The target was a transcriptional regulator from Burkholderiales.

Target sequence: MEKLLAFLNSLPKAERLELVTRCETSEGYLRKAISKRQKLGESLCINLDRESRGAVRCEDLRPDVDWAYLRSTQAPAPAQAPAAGEVDHG

Starting nanobody: EVQLVESGGGLVQPGGSLRLSCAASGFPFEFFGMSWVRQAPGKGLEWVATINPNGGTTYYVDSVKGRFTISRDNAKKSLYLQMNSLRAEDTAVYYCARDSPGGSRDPGGMTFSHRGQGTLVTVSS

Folding the sequences together gives this model.
């Protein structure tokens, strides 16, 4: 979480806003989660990893999740299209 | 303060090689994608190559693929461009540039918010 804080602080405000919008979250939610040491949801971790272009990795955010296993498997063919989930903002 | 200092340019014959370096300071280097851009005499800036923050993914303009290799060393806060099989059209001032991960950008493009003073590469027979 210190790495996420340092990363957010490294961005100009406009770029921070664009990043958090693409991650379907808010700067306020992220800073609150950092301050209270709250676990981020797995899909938010994936969004942050992708939109930061790997500057903050899923493994940095949630070391308790087996990301290595997920990276080593092929995505299953869709039998039922999952709904695009709305990210709950804190 | 953000500083990017390029070095390693010089005069080289066609078919030769050069290795460019960029020393970065004043920002957490490991959080930023980095690029090389170049400006030939009398021309605009051309994007050459990009490397993501962790070094795992690289991108190149078609004219340099197979000849140029971008790399980085986050521990040394350094960016590199290995240039092989140099041609006259590679003559340019080469700039190290910091990509902004939160900004909007084109494919292969970046926000050129910070770049160094450049290093001159001259390829001449």
């Amino acid at each position: 979480m210190e790495k996420l804080l340092a990363f957010l602080n490294s961005l100009p405000k406009a770029e921070r806003l664009e990043l958090v919008t693409r991650c379907e979250t808010s700067e306020g939610y992220l800073r609150k989660a950092i301050s209270k040491r709250q676990k981020l949801g797995e899909s938010l971790c994936i969004n942050l990893d992708r939109e930061s272009r790997g500057a903050v990795r899923c493994e940095d955010l949630r070391p308790d999740v087996d990301w290595a296993y997920l990276r080593s498997t092929q995505a299953p063919a869709p039998a039922q299209a999952p709904a695009a989930g709305e990210v709950d903002h804190g | 303060e953000v500083q990017l200092v390029e070095s390693g340019g010089g005069l080289v014959q066609p078919g030769g090689s050069l290795r460019l370096s960029c020393a970065a300071s004043g920002f957490p280097f490991e959080f930023f994608g980095m690029s090389w851009v170049r400006q030939a005499p009398g021309k605009g800036l051309e994007w050459v190559a990009t490397i993501n923050p962790n070094g795992g993914t690289t991108y190149y303009v078609d004219s340099v693929k197979g000849r140029f290799t971008i790399s980085r060393d986050n521990a040394k806060k350094s960016l590199y461009l290995q240039m092989n099989s140099l041609r006259a059209e590679d003559t340019a001032v080469y700039y190290c540039a910091r990509d902004s991960p939160g900004g909007s950008r084109d494919p292969g493009g970046m926000t050129f918010s910070h770049r160094g003073q450049g290093t001159l590469v001259t390829v001449s027979s």

All structures and binding outcomes here were predicted by computation, and none was tested experimentally.

## Variant 1: F31W, P53Y

With F31W in CDR1 and P53Y in CDR2 (numbered sequentially along the chain), computed binding went down. In the starting nanobody, F31 rested against target K3, A6 and F7, and P53 against target R53 and A55. The variant could not be placed reliably. The larger rings may have been too bulky, but neither was tested alone. The starting design remained the current lead.

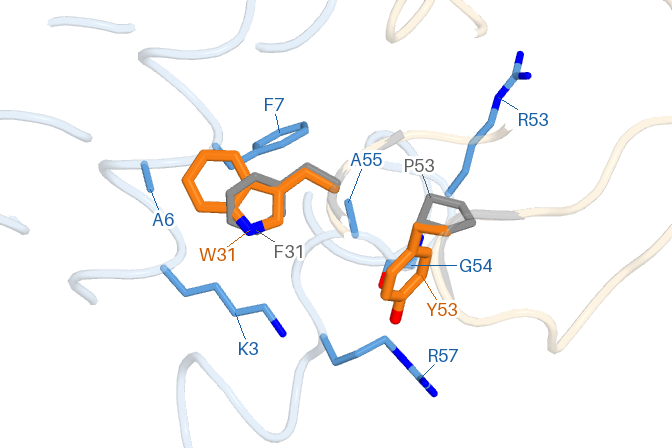
F31W and P53Y laid onto the earlier pose, with old side chains gray, new ones orange and target residues, including K3, F7, R53 and A55, blue. Throughout, dashed lines are the polar contacts of just the one model drawn; only those that persist from model to model count as bonds in the text.

## Variant 2: N52Y, P101V

N52Y in CDR2 and P101V in CDR3 sent computed binding sharply up. Binder N52 had only grazed target R53, whereas Y52 packed against it. Binder P101 had touched target L11 and made a backbone hydrogen bond to R22. V101 instead lay against target L11, E15 and L19, with a backbone hydrogen bond to E15.

The pose shifted, removing binder S100's hydrogen bond to target E15 and separating binder R105 from the similarly charged target R22. A ring against arginine and a branched hydrophobe among leucines could both have helped. Both edits were carried forward.

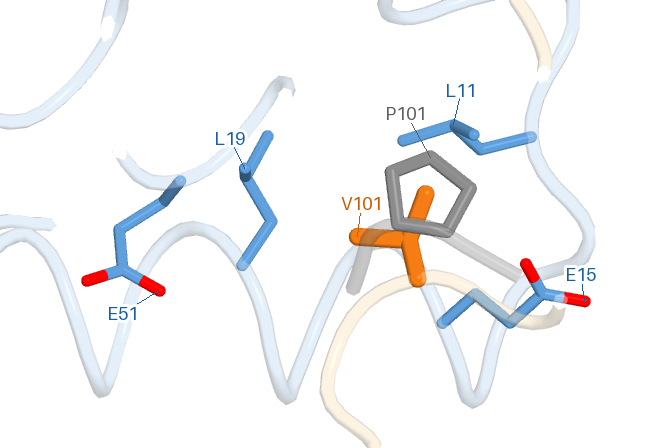
P101V among target L11, E15, L19 and E51, with the old binder laid onto the new pose.

## Variant 3: N54S, R105P

Computed binding fell steeply with N54S in CDR2 and R105P in CDR3. Binder N54 had only brushed target G54 and R57, and R105 had no lasting partner, so the old contacts did not explain why the variant lacked a dependable pose. Proline may have distorted CDR3. Neither edit was kept.

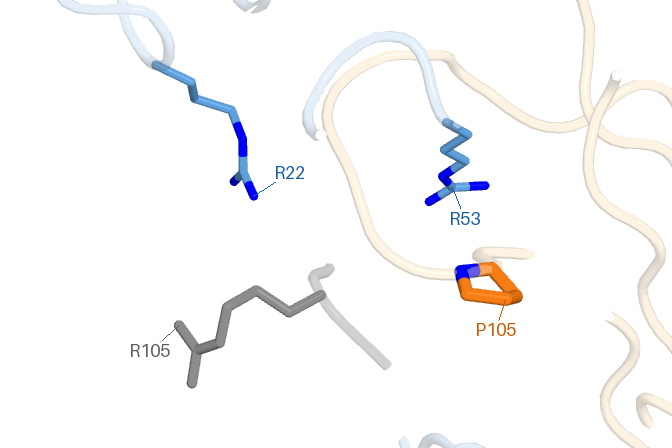
R105P laid onto the earlier pose, with target R22 and R53.

## Variant 4: Y52N, S100Y, G109S

Combining Y52N with the CDR3 edits S100Y and G109S left computed binding about level. The reversion gave up the ring's packing against target R53. Binder Y100, replacing a lightly engaged serine, met target E15 and E18 and hydrogen-bonded to E18, while binder R98 gained a salt bridge to E15. Position 109 stayed out of contact. Gains and losses may have cancelled, and the current lead was retained.

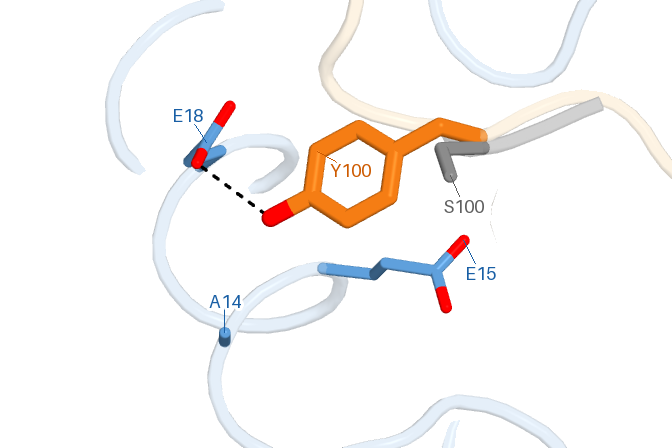
S100Y with target A14, E15 and E18.

## Variant 5: G56S, T57E

G56S and T57E made little difference to computed binding. Neither CDR2 position engaged the target before or after, which probably explained the tolerance. Elsewhere, binder R105 came close to target R22 again. The edits were not adopted.

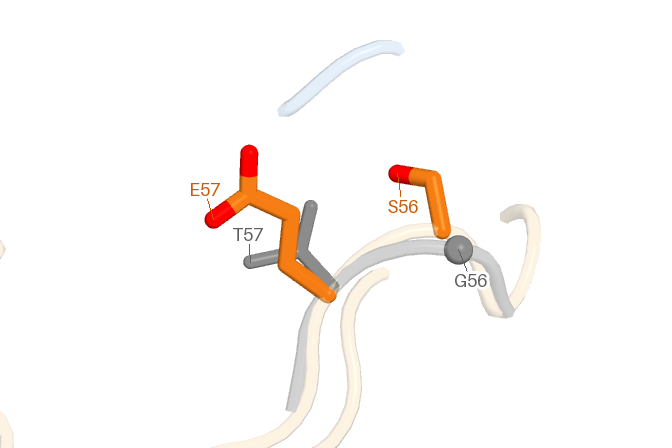
G56S and T57E, with no target residue near enough to draw.

## Variant 6: P53N, Y59A

The CDR2 edits P53N and Y59A drove computed binding far down and were discarded. Binder P53 had sat against target R53 and A55, while Y59 had no regular contact. No credible pose emerged. Losing proline's packing and rigidity was a plausible cause, although Y59 might have supported the nanobody's own structure.

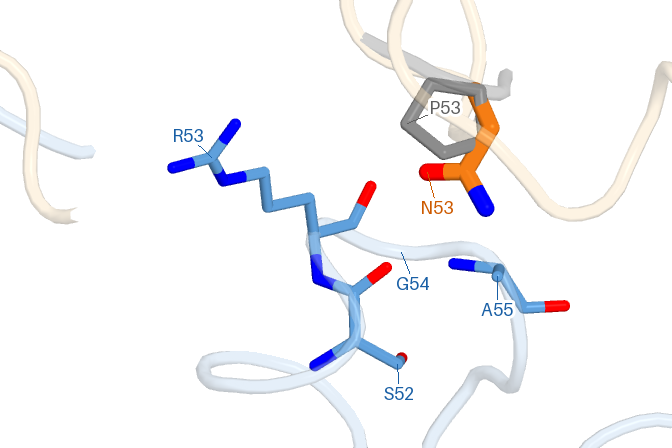
P53N laid onto the earlier pose, with target S52, R53, G54 and A55.

## Variant 7: G102Y, G109M, S113L

A large drop in computed binding followed G102Y, G109M and S113L in CDR3. Binder G102 had skimmed target E18 and R22, binder S113 had lightly touched target E15, and position 109 had no partner. The variant's placement was uncertain. Each edit added bulk, and the loop may have needed a small residue at 102 or 113. The current lead stood.

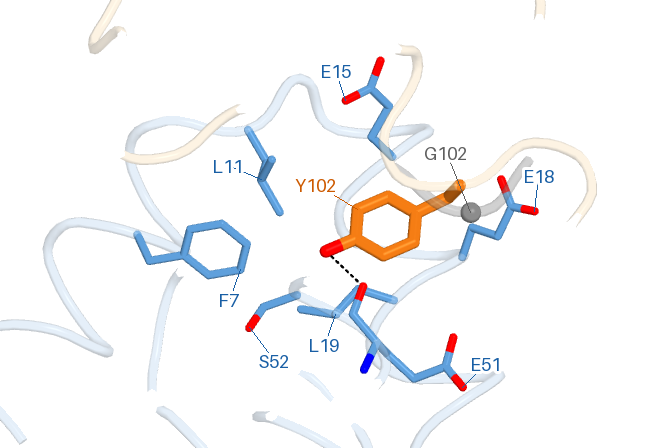
G102Y with target residues including L11, E15, E18 and L19.

## Variant 8: D99G, D106S

Computed binding went down heavily with D99G and D106S in CDR3, and neither was kept. Binder D99 had formed a salt bridge with target R53, whereas D106 had no stable contact. The variant gave no trustworthy pose. Removing the negative charge that paired with R53 seemed the likelier cause.

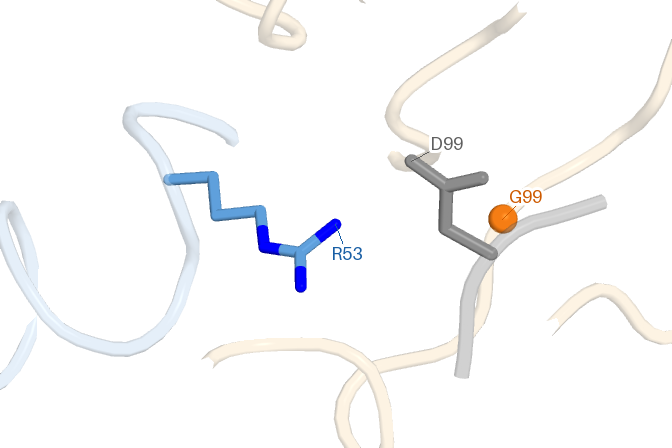
D99G with target R53.

## Variant 9: D106N, G109V

After D106N and G109V, computed binding was essentially unchanged. Neither CDR3 position held a contact before or after, though the pose moved and binder R105 approached target R22. The charge at 106 thus appeared dispensable, strengthening the suspicion that D99G had caused the drop in variant 8. The current lead stayed in place.

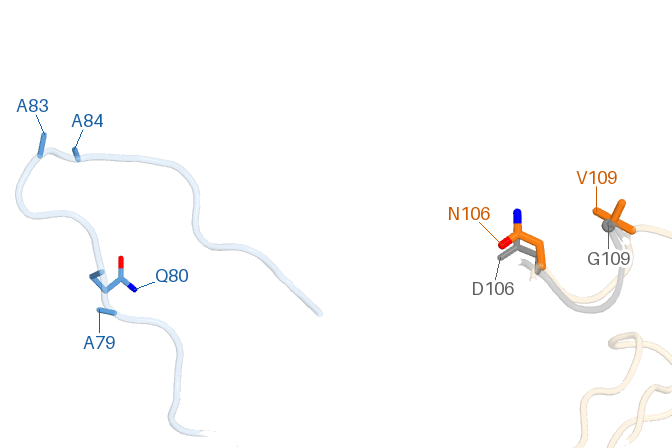
D106N and G109V with target A79, Q80, A83 and A84.

## Variant 10: G33S, N54R, T57E

G33S in CDR1, together with N54R and T57E in CDR2, raised computed binding. Binder S33 offered a hydrogen bond to target R53 where glycine had made no contact. Binder R54 reached much further than the asparagine, hydrogen-bonding to the backbone of target G54 and A55, lying against R57 and forming a salt bridge with D60. It also sat near the positive charges of target K3 and R57.

In the shifted pose, binder V101 picked up target F7, and binder R105 neared target R22. Since binder E57 still touched nothing, as in variant 5, the gain probably came from S33, R54 or both. All three edits entered the current lead.

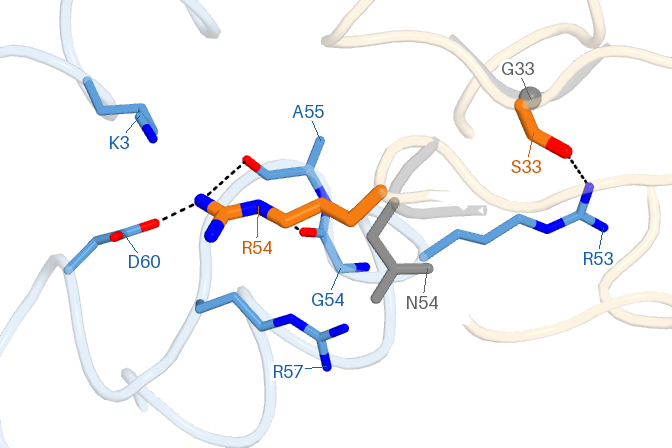
N54R and G33S with target K3, R53, G54, A55, R57 and D60.

## Variant 11: F31H, S113K

With F31H in CDR1 and S113K in CDR3, computed binding plunged. Binder F31 had nestled against target K3, A6, F7 and A55, while S113 had only grazed target E15. The variant could not be positioned with confidence. The more polar histidine may have suited F31's largely hydrophobic patch poorly, but S113K could also have contributed. Both were dropped.

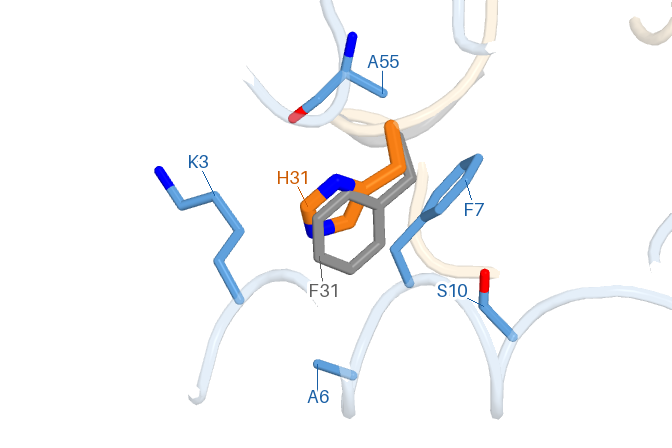
F31H laid onto the earlier pose, with target K3, A6, F7, S10 and A55.

## Variant 12: P28I, D106E

Computed binding held roughly steady with P28I in CDR1 and D106E in CDR3. Binder P28 had packed against target S10, which I28 merely brushed, so that contact seemed to matter little. Either acid at 106 made only glancing contact with target R53. The current lead was unchanged.

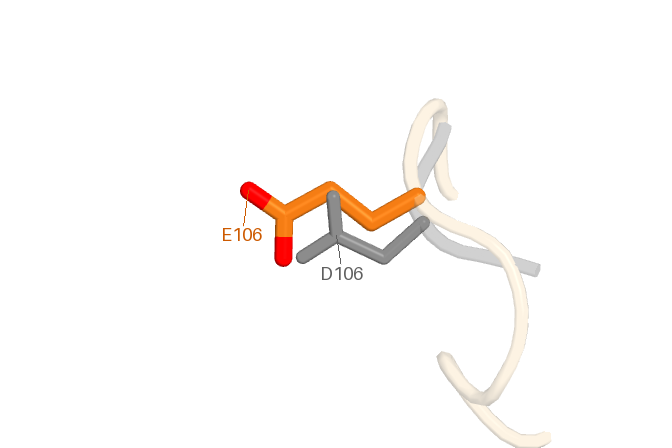
D106E, with no target residue within drawing range.

## Variant 13: D99W, P107T

The CDR3 edits D99W and P107T lowered computed binding greatly and were rejected. Binder W99 lay against target E51, S52 and R53, but the salt bridge to R53 was gone, and T107 lost proline's faint contact with the same arginine.

As the pose shifted, binder R54 gained packing with target K3, and binder V101 traded target F7 for E18. Binder P53 came off target R53, and binder G102 lost a backbone hydrogen bond to target R22. Together with variant 8, this suggested that position 99 needed its charge, for which extra packing was no substitute.

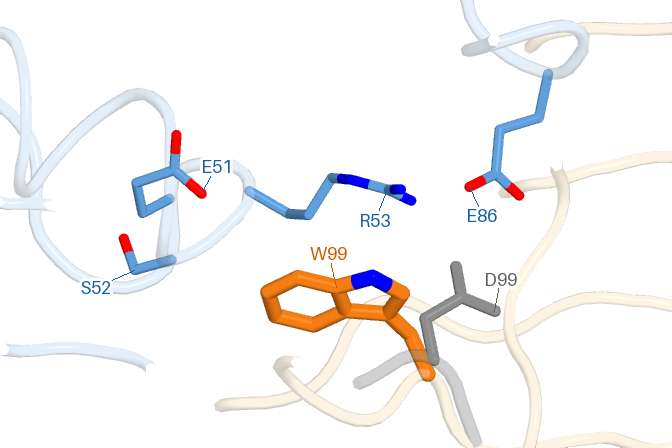
D99W with target E51, S52, R53 and E86, the old binder laid onto the new pose.

## Variant 14: T50Q, S113H

T50Q in CDR2 and S113H in CDR3 brought a steep fall in computed binding. Position 50 brushed target R53 before and after, and H113 lost serine's light touch on target E15. Binder S33 also lost its hydrogen bond to target R53, perhaps because the longer glutamine disturbed that site. However, every variant that enlarged S113 had fared badly, so the cause stayed open. Neither edit was retained.

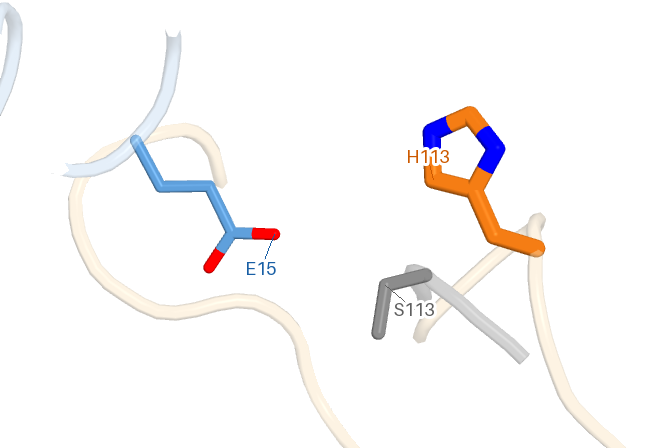
S113H with target E15.

## Variant 15: Y52L, R54G

Computed binding dropped far below that of the current lead with Y52L and R54G. These CDR2 edits removed the ring that lay against target R53 and the arginine that engaged target G54, A55, R57 and D60. No reliable pose remained, and either loss could have been responsible. The variant was set aside.

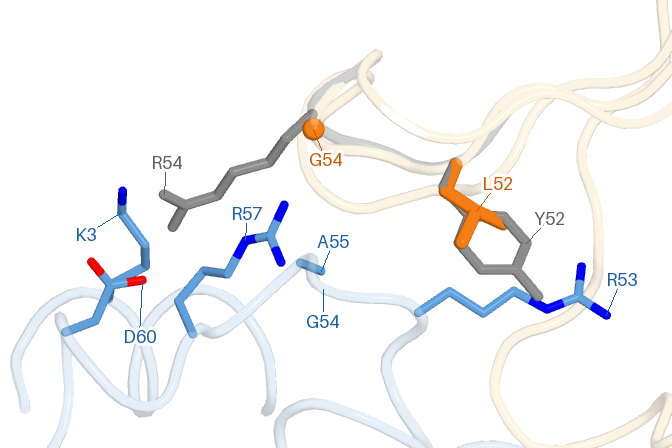
R54G and Y52L laid onto the earlier pose, with target K3, R53, G54, A55, R57 and D60.

## Variant 16: T58K, S100R

With T58K in CDR2 and S100R in CDR3, computed binding went up. Binder S100 had scarcely reached target E15, whereas R100 packed against it. Position 58 remained away from the interface. A long, positive side chain beside this acidic stretch of helix was the likelier source of the gain, though it was not isolated. Both edits were carried forward.

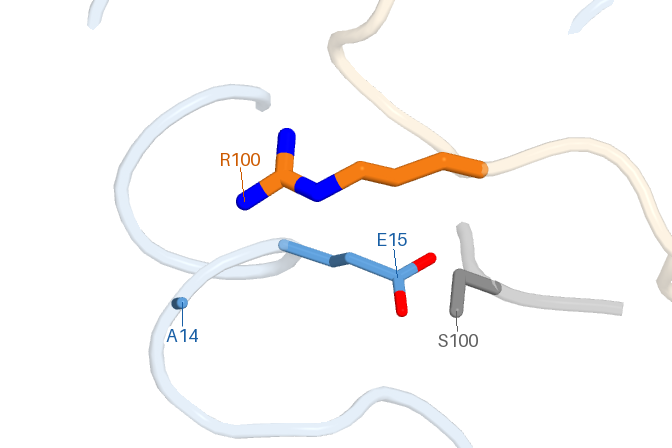
S100R with target A14 and E15.

## Variant 17: S33G, D99A, R100Y

S33G, D99A and R100Y cut computed binding severely. In the current lead, S33 and D99 had held target R53 through a hydrogen bond and a salt bridge, and R100 had leaned on target E15. The variant had no convincing pose. Since Y100 had been tolerated in variant 4, losing the polar partners of R53 was the more probable cause. None of the edits was kept.

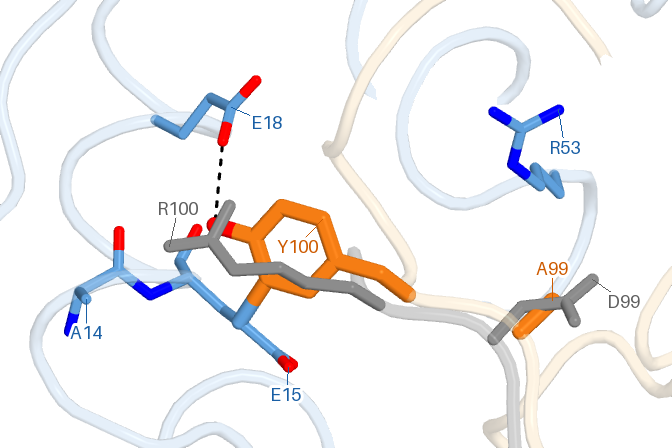
R100Y and D99A with target A14, E15, E18 and R53.

## Variant 18: P28T, R54W

Computed binding rose with P28T in CDR1 and R54W in CDR2. Binder W54 packed against target K3 and A55 and kept the hydrogen bond to A55's backbone. It gave up arginine's other contacts, including the salt bridge to target D60, but no longer placed a positive charge near target K3 and R57, which may have been a favorable trade. Binder T28 touched target S10 more lightly than proline had, while binder F31 gained packing there. Both edits were kept.

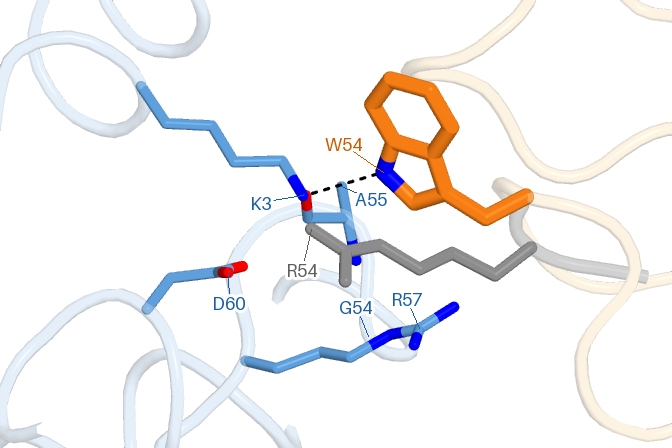
R54W with target K3, G54, A55, R57 and D60.

## Final design

Variant 18 was the best overall, with computed binding far above the start and a confidently predicted interface. It carried P28T, G33S, N52Y, N54W, T57E, T58K, S100R and P101V.

Final sequence: EVQLVESGGGLVQPGGSLRLSCAASGFTFEFFSMSWVRQAPGKGLEWVATIYPWGGEKYYVDSVKGRFTISRDNAKKSLYLQMNSLRAEDTAVYYCARDRVGGSRDPGGMTFSHRGQGTLVTVSS

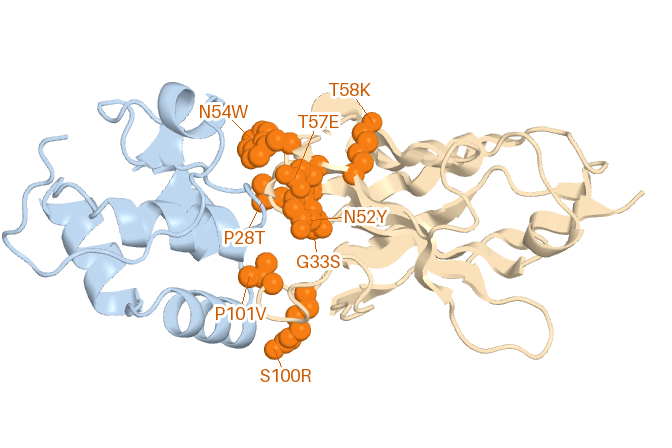
The final complex, with the target pale blue, the binder pale orange and side chains that differ from the start as orange spheres.

## What the predictions favored

The predictions favored surrounding target R53 with complementary binder side chains: an acid at 99, a small hydrogen-bonding residue at 33, and tyrosine at 52 and proline at 53 for packing. Binder S104 and D106 added backbone hydrogen bonds to it.

Beside this polar center, they favored hydrophobic packing, with binder F31 on target K3, A6, F7 and S10, a large uncharged ring at 54 on target K3 and A55, and a compact valine at 101 against target L11, E15 and L19. The target's acidic residues suited arginine, with binder R98, R100 and R105 forming salt bridges to E15, E18 and E51, respectively.

Edits to avoid, each inferred from variants with several changes, were replacing binder D99, F31 or P53, shrinking 54, enlarging 50, 102 or 113, and putting proline at 105. Binder positions 28, 56, 57, 58, 106 and 109 tolerated at least some substitutions without an evident cost to computed binding.